Biochemist: The target is a VRR-NUC domain-containing protein.

Target sequence: MIVYKERYVKNAPSEEVEQITFFNQLREHKPHLAAVATHIKNEGKRTPGQVAVDKANGMVTGALDINIPGSPTLLIELKKRSKRAKVSDEQVAYAEAASALGCHVYFCWGWEAAWEAVEEWESARR

Starting binder: KKKKKRRRRDDDDDDDDELSEKLEDELYKNYEKFAGMSKSEFKKKLKEFIKENGDDEFDDEDFDYFVDMYFNLVLELRRRKRQ

This is the structural model for those sequences.
């Protein structure tokens, strides 16, 4: 399943601030999830040669940032709350492939949307 | 007859993030200092920063939300540095 939770605000905090806030909330309120939830770093400042090596090493263009292992696994792409934060075609393709394998996939603008995704996912797996 | 006005806002979407980018740069550089403040001191500093570096159009609700988010950010960065 793939779900979109769009929210916007002027002077939106960066994606990184939203992500740090999300993991802080997990550690404080859902420590069992925080123990296994991870940020998958897909890209950073790299030369084209470094990117080529990373892809050869299994990096997947469009892989989502947040992985919470489970039955099923929850995948979250966290975006800053700006209309300019678009979902790429590569992210959609990854989400479709992951959903076909049984993952729950959420595109979330802001940490609060990501929090709702966690709660919905927890409810769905009862 | 057309009046020449400033160019349209489509490019200005990048400018909507300029304040938050400047603020976050400052917070990441100086989080130990900011984390040492009370929340009310931090709120006052944030308000001063916005006044000096941007416009004054922050909603009170949005401002309180950002104060809370950014204060918790600097607290977490300090906590992780000490580990």
């Amino acid at each position: 399943m793939i779900v979109y939770k769009e929210r916007y605000v002027k002077n939106a905090p960066s994606e990184e601030v939203e992500q740090i806030t999300f993991f802080n909330q997990l550690r404080e309120h859902k420590p069992h999830l925080a123990a296994v939830a991870t940020h998958i770093k897909n890209e950073g400042k790299r030369t084209p040669g470094q990117v080529a090596v990373d892809k050869a090493n299994g990096m997947v263009t469009g892989a989502l940032d947040i992985n919470i292992p489970g039955s099923p696994t929850l995948l979250i792409e966290l975006k800053k709350r700006s209309k300019r934060a678009k979902v790429s075609d590569e992210q959609v393709a990854y989400a479709e492939a992951a959903s076909a394998l049984g993952c729950h996939v959420y595109f979330c603008w802001g940490w609060e949307a990501a929090w709702e995704a966690v709660e919905e996912w927890e409810s769905a797996r009862r | 007859k057309k009046k020449k006005k400033r160019r349209r806002r489509d490019d200005d979407d990048d400018d909507d993030d300029e304040l938050s980018e400047k603020l976050e740069d400052e917070l990441y550089k100086n989080y130990e200092k900011f984390a040492g403040m009370s929340k009310s001191e931090f709120k006052k500093k944030l308000k001063e920063f916005i006044k000096e570096n941007g416009d004054d159009e922050f909603d009170d609700e949005d401002f309180d939300y950002f104060v809370d988010m950014y204060f918790n950010l600097v607290l977490e960065l300090r906590r992780r540095k000490r580990q």

Structural biologist: Every structure and outcome here is computed, and none is a laboratory measurement.

Biochemist: The first candidate puts lysine in place of the binder's Glu24, which hydrogen-bonds to target Ser14 and rests on Val17, and leucine in place of Phe58, which lies against target Asn11. Would that raise or lower predicted binding?

Structural biologist: Lower it. Lys24 pairs with target Glu16, but the Ser14 bonds disappear, Leu58 only grazes Asn11, and the binder shifts. Losing those bonds may cost more than the salt bridge repays.

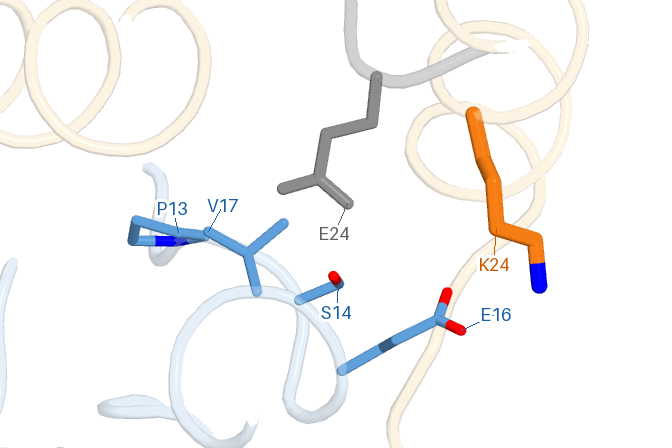
Lysine in place of Glu24 near target Ser14, Glu16 and Val17, with the old side chain gray, the new one orange and target residues blue. These views use one predicted model apiece and draw its polar contacts as dashes; the text follows the consensus of the predictions, so the two can differ.

Biochemist: From the start again, take asparagine in place of Asp16, tyrosine in place of Leu19 and phenylalanine in place of Leu73. The first two brush target Asn11, and Leu73 sits on Ile20. Tighter, looser or the same in the model?

Structural biologist: Much looser. Asn16 skims the target's loop, Tyr19 meets Asn11, and Phe73 covers Val17 and Ile20. The binder moves and its Tyr28 loses target Glu16, perhaps because the rings need too much room.

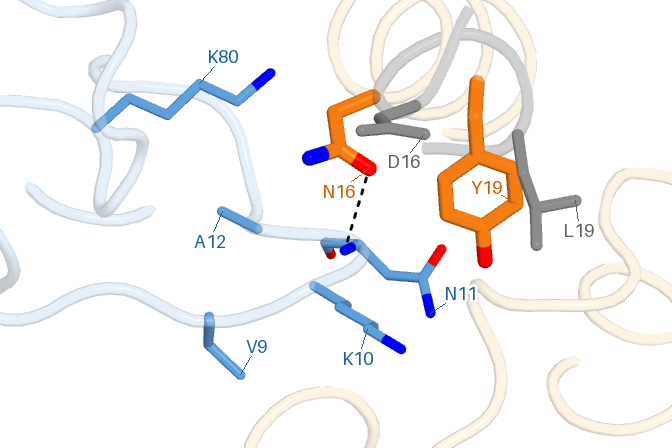
Asparagine in place of Asp16 and tyrosine in place of Leu19, near target Lys10, Asn11 and Ala12.

Biochemist: Suppose I say that glycine in place of Asp10, a loop residue with no lasting target contact, impairs predicted recognition. True?

Structural biologist: Not true; it stays about level. Glycine makes no steady contact either, so the starting design remains our reference for comparison.

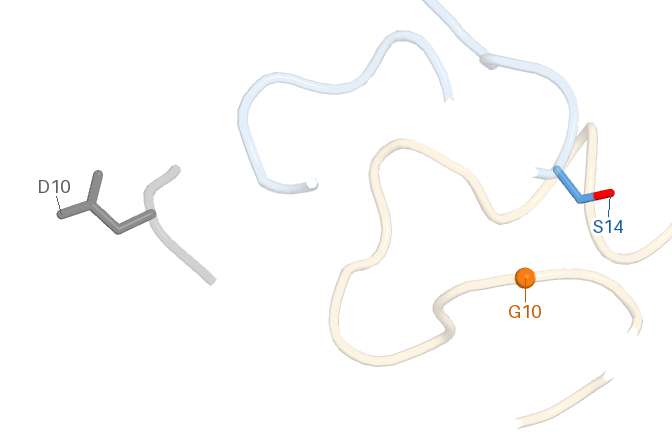
Glycine in place of Asp10 near target Ser14, with the old binder overlaid on the new pose.

Biochemist: Next come glutamate in place of Asp14, methionine in place of Tyr28 and glutamine in place of Arg80. Asp14 pairs with target Arg84, Tyr28 hydrogen-bonds to Glu16, and Arg80 sits near the like-charged Arg27. Does predicted binding go down?

Structural biologist: Yes. Glu14 loses the salt bridge, Met28 has no hydroxyl to offer Glu16, and Gln80 hardly reaches Arg27. The lost polar links probably outweigh any relief from repulsion.

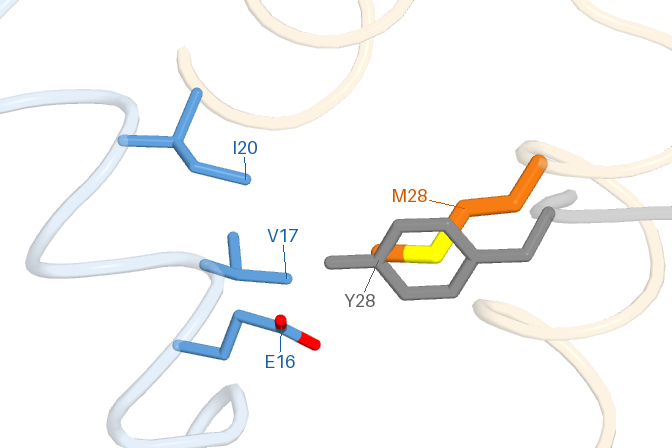
Methionine in place of Tyr28, near target Glu16, Val17 and Ile20.

Biochemist: Consider histidine in place of Phe66, which lies on target Val9, Asn11 and Pro13, with aspartate in place of Glu76, which touches Asn24 and pairs with Arg27. Is the computed effect on affinity positive, negative or null?

Structural biologist: Negative. His66 keeps Val9 and Pro13 and bonds to the Asn11 backbone, but Asp76 loses Arg27. Aspartate has the same charge and seems to lack the reach.

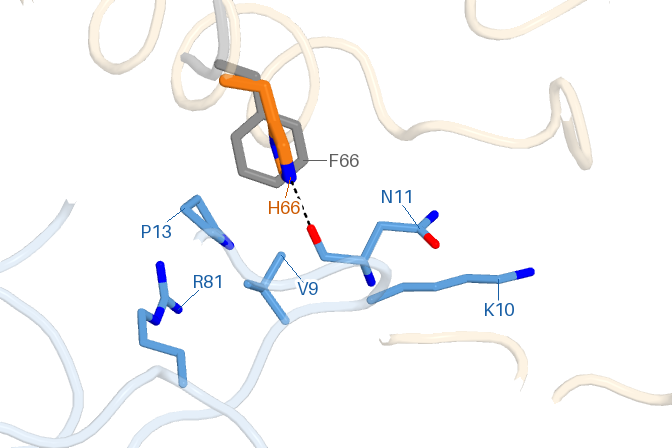
Histidine in place of Phe66, near target Val9, Asn11 and Pro13.

Biochemist: With tyrosine in place of Leu73, on target Ile20, and methionine in place of Glu76, the partner of Arg27, should we expect improvement?

Structural biologist: No, expect a decline. Both settle on Ile20, and Tyr73 adds Val17, but the salt bridge goes, as does Tyr28's bond to target Glu16. Extra hydrophobic contact apparently doesn't compensate.

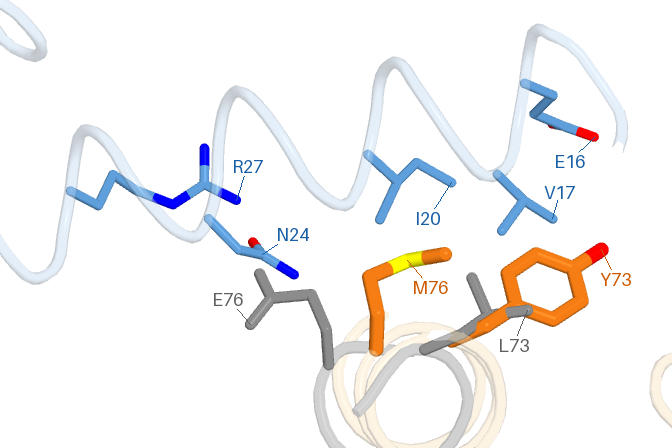
Tyrosine in place of Leu73 and methionine in place of Glu76, near target Val17, Ile20, Asn24 and Arg27.

Biochemist: Now glutamine in place of Asp14, arginine in place of Glu24 and isoleucine in place of Tyr65. The originals engage target Arg84, Ser14, and Arg81 and Trp111, respectively. Is binding expected to rise or fall?

Structural biologist: Fall sharply. The model cannot place the binder reliably, so there are no new contacts to read. Removing several polar links together may be responsible.

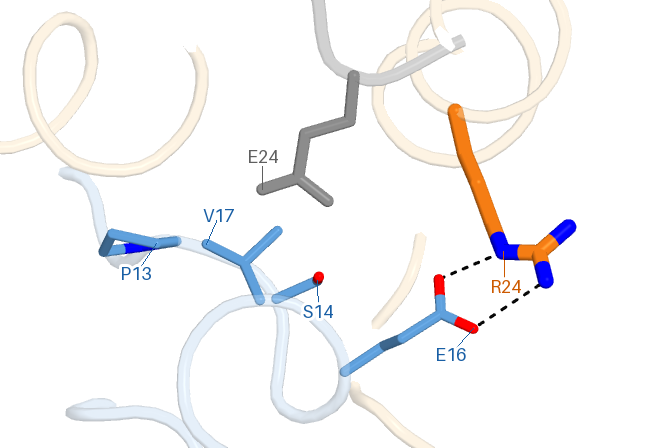
Arginine in place of Glu24, with target Pro13, Ser14, Glu16 and Val17.

Biochemist: What is the predicted verdict on leucine in place of Asp13, alanine in place of Asp55 and serine in place of Tyr65? Asp13 touches target Arg84, Asp55 has no steady partner, and Tyr65 hydrogen-bonds to Arg81 and Trp111.

Structural biologist: Tighter, and this becomes the reference. Leu13 lies against target Lys83 and Arg84, while Ala55 and Ser65 make no lasting contact. Binder Met69 gains Glu18, Thr21 and Trp111, possibly using room the tyrosine vacates, though no substitution can take sole credit.

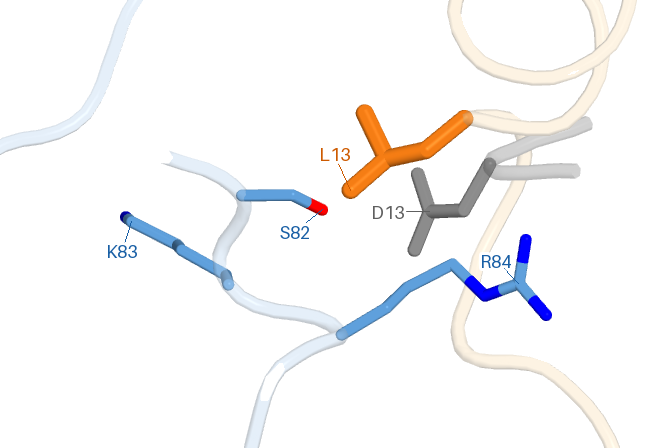
Leucine in place of Asp13, near target Ser82, Lys83 and Arg84.

Biochemist: Arginine in place of Glu24 and lysine in place of Glu76 reverse the charges facing target Ser14 and Arg27. Is it true that modelled recognition suffers?

Structural biologist: True, and severely. No trustworthy arrangement of the complex emerges. Arginine presumably cannot accept hydrogen bonds as glutamate does, and lysine would repel Arg27.

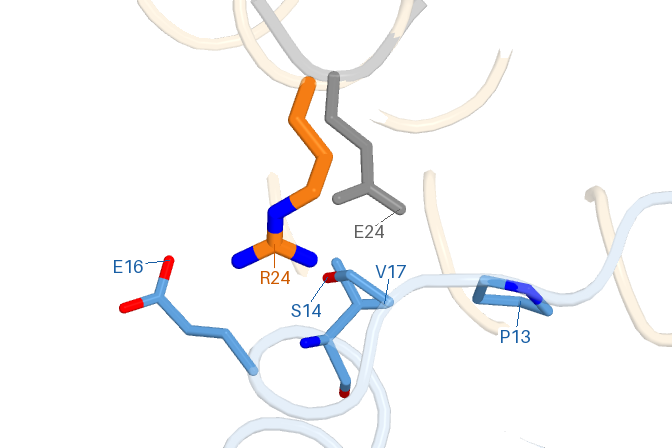
Arginine in place of Glu24 near target Ser14, Glu16 and Val17, with the variant overlaid on the earlier design's pose.

Biochemist: Take alanine in place of Arg8 and tyrosine in place of Arg9, loop residues with no regular target partner. Does computed binding drop?

Structural biologist: No, it holds roughly steady. Neither new residue engages the target, which likely explains the indifference. We keep the reference.

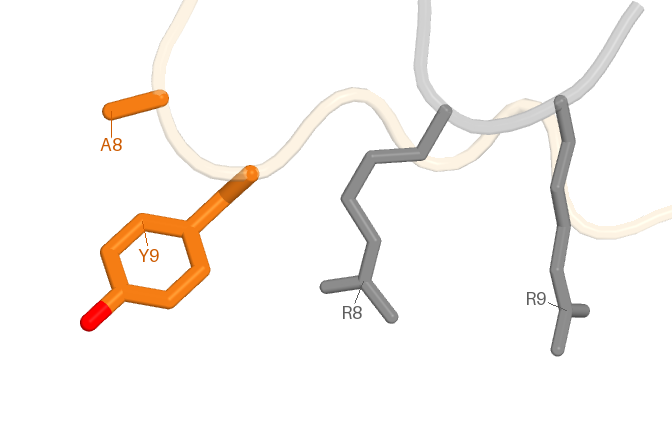
Alanine in place of Arg8 and tyrosine in place of Arg9, with the old binder overlaid on the new pose and no target residue close enough to draw.

Biochemist: How about isoleucine in place of Phe58, on target Asn11, and phenylalanine in place of Asp68, a third-helix residue with no steady contact? A positive, negative or null prediction for affinity?

Structural biologist: Positive, so both enter the reference. Ile58 scarcely touches Asn11, but Phe68 lies on target Thr21, Gln25 and Trp111. A ring covering that exposed surface is the plausible gain, although the substitutions come together.

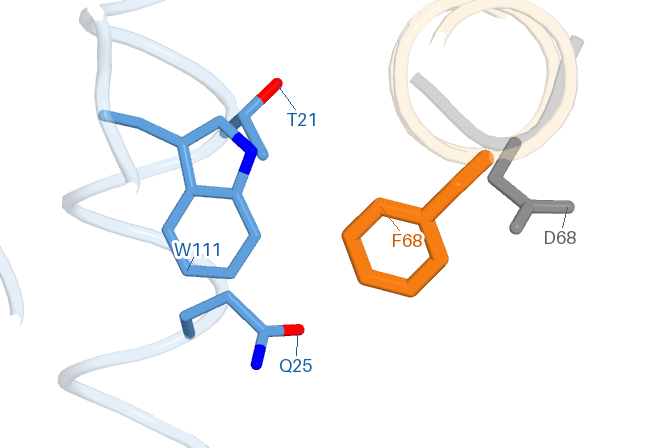
Phenylalanine in place of Asp68, near target Thr21, Gln25 and Trp111.

Biochemist: Should we expect better binding with valine in place of Ser20, which bonds to the target's Ala12 backbone, and glutamate in place of Met69, which rests on Pro13, Thr21 and Trp111?

Structural biologist: No, expect little change, and the reference stands. Val20 trades its bond for contact with Asn11. Glu69 keeps Thr21 and Trp111 and pairs with Arg81, but approaches the negative Glu18. Gains and losses may cancel.

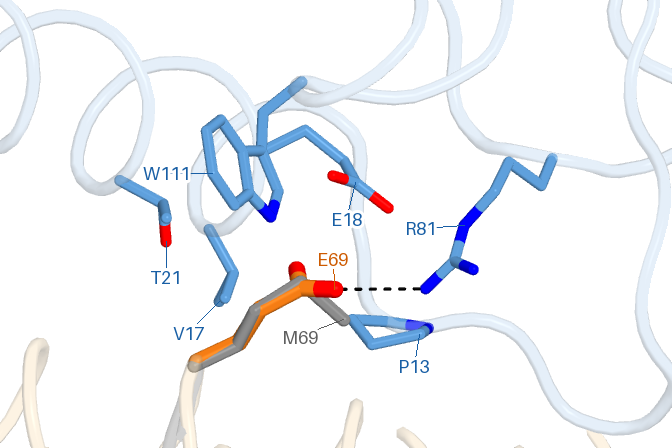
Glutamate in place of Met69, near target Glu18, Thr21, Arg81 and Trp111.

Biochemist: Try valine in place of Glu24, glutamine in place of Met69 and leucine in place of Asn72. Glu24 holds target Ser14, Met69 touches Pro13, Thr21 and Trp111, and Asn72 hydrogen-bonds to Asn24. Would predicted binding rise or fall?

Structural biologist: Fall. Gln69 bonds to Glu18, Thr21 and Arg81, but Leu72 merely leans on Asn24 and Val24 only grazes Ser14. The new hydrogen bonds seem not to replace those lost.

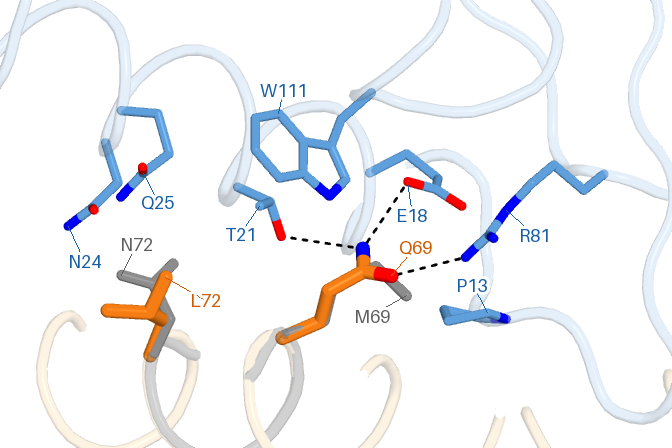
Glutamine in place of Met69 and leucine in place of Asn72, near target Glu18, Thr21, Asn24 and Arg81.

Biochemist: Give me the model's verdict on asparagine in place of Asp16, glycine in place of Glu24 and alanine in place of Ser65. Asp16 brushes target Arg84, Glu24 bonds to Ser14, and Ser65 skims Arg81 and Glu112.

Structural biologist: Far looser. Asn16 just reaches Asn11, and the other two have no steady contact. I suspect glycine most, since it gives up Ser14 and can destabilize the first helix.

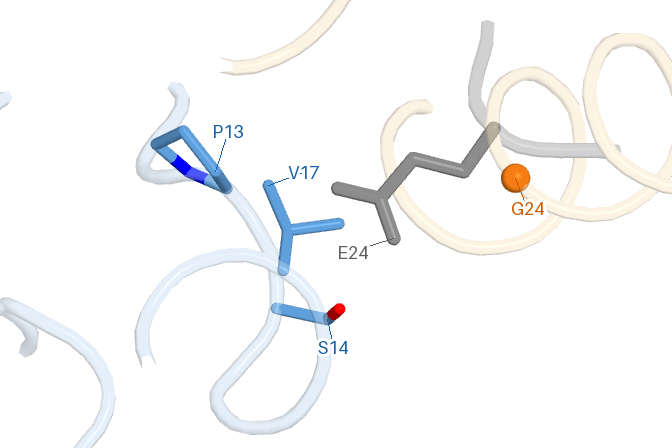
Glycine in place of Glu24, near target Pro13, Ser14 and Val17.

Biochemist: Now glutamate in place of Asp15, tyrosine in place of Ser20 and tryptophan in place of Phe66. The first two bond to target Arg84 and Ala12, and Phe66 covers Val9, Asn11 and Pro13. Predicted recognition is impaired: true?

Structural biologist: True, badly. Glu15 loses its contact, Tyr20 lies on Asn11 without the Ala12 bond, and Trp66 bonds to the Asn11 backbone but leaves Val9. The larger rings may crowd this loop.

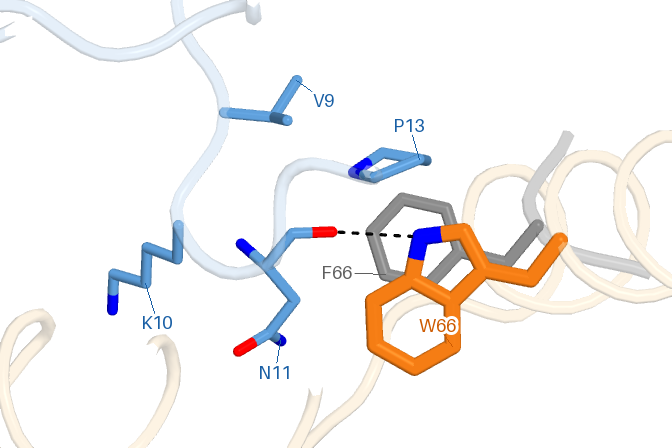
Tryptophan in place of Phe66, near target Val9, Asn11 and Pro13.

Biochemist: Put phenylalanine in place of both Leu19, on target Asn11, and Met69, on Pro13, Thr21 and Trp111. Does modelled binding go down?

Structural biologist: Yes, a long way. Both rings keep those contacts and Phe69 adds Arg81, but binder Phe66 loses Val9 and Phe68 loses Gln25. Rigid bulk may unsettle the neighbors, though the contacts hardly explain so large a drop.

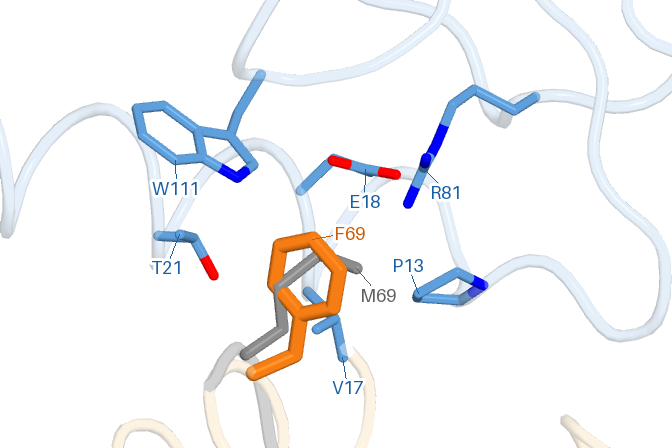
Phenylalanine in place of Met69, near target Pro13, Thr21, Arg81 and Trp111.

Biochemist: What sign is the predicted effect of aspartate in place of Glu24, on target Ser14 and Val17, with alanine in place of Glu76, on Ile20, Asn24 and Arg27?

Structural biologist: Strongly negative. Asp24 still bonds to Ser14 but loses its backbone and sits near the like-charged Glu16. Ala76 cannot pair with Arg27. Glutamate's length probably matters at both sites.

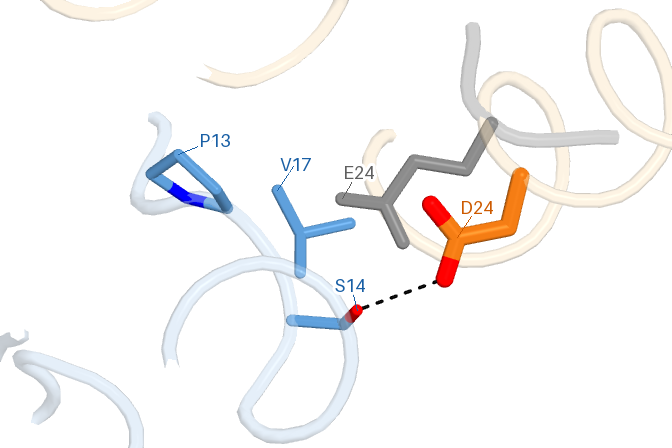
Aspartate in place of Glu24, near target Pro13, Ser14 and Val17.

Biochemist: Should we expect improvement from tyrosine in place of Ile50, a second-helix residue with no lasting target contact?

Structural biologist: Yes, improvement is expected, and it joins the reference. Tyr50 makes no steady contact either. Elsewhere, binder Ser20 bonds to target Lys80 and Met69 gains Val17 and Glu18, while Met69 and Phe68 leave Thr21. The effect looks indirect, and the contacts don't establish its cause.

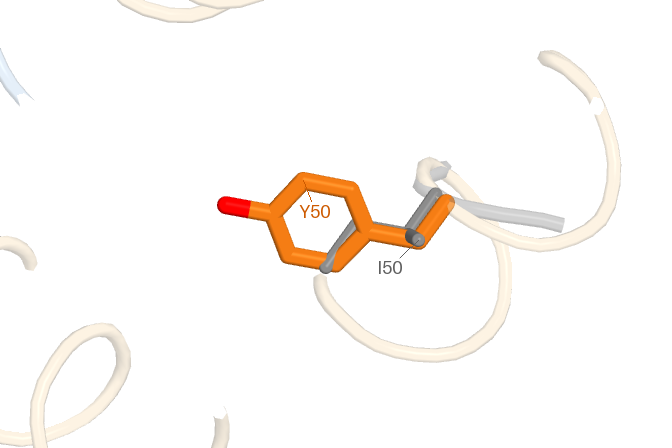
Tyrosine in place of Ile50, with no target residue close enough to draw.

Biochemist: Which design is best overall?

Structural biologist: That one, carrying Leu13, Tyr50, Ala55, Ile58, Ser65 and Phe68. It is predicted to bind far better than the start, with a confidently modelled interface.

Final binder: KKKKKRRRRDDDLDDDDELSEKLEDELYKNYEKFAGMSKSEFKKKLKEFYKENGADEIDDEDFDSFVFMYFNLVLELRRRKRQ

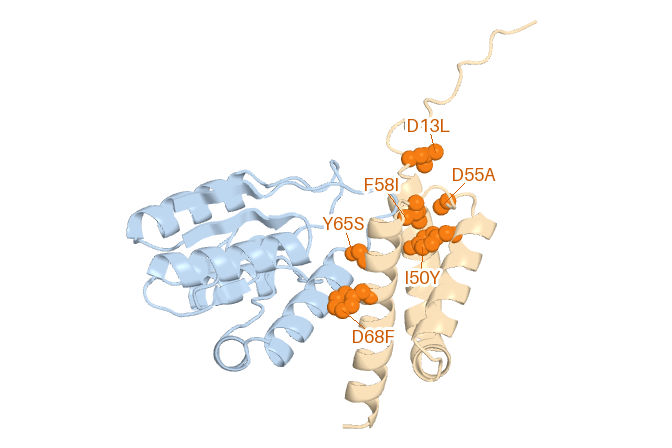
The whole final complex, with the target pale blue, the binder pale orange and side chains that differ from the start as orange spheres.

Biochemist: So what does this target want from a binder?

Structural biologist: The predictions favor hydrophobic packing from the third helix, flanked by polar links. Binder Phe66 covers target Val9, Asn11 and Pro13, Met69 and Tyr70 meet Pro13 and Val17, Leu73 sits on Ile20, and Phe68 and Met69 reach Trp111. Position 65 does well with a small serine, and position 50 with tyrosine.

They also favor glutamate at binder position 24, for target Ser14, and at 76, for Arg27. Every candidate replacing either fares worse, though always with other substitutions present. Binder Asp14 and Asp17 supply negative charges for target Arg84 and Lys80, and Tyr28 offers a hydroxyl to Glu16.

The predictions argue against shortening, neutralizing or reversing those glutamates. With the same caution about combined substitutions, they discourage aromatic rings at binder positions 19, 20, 69 and 73, and histidine or tryptophan at 66.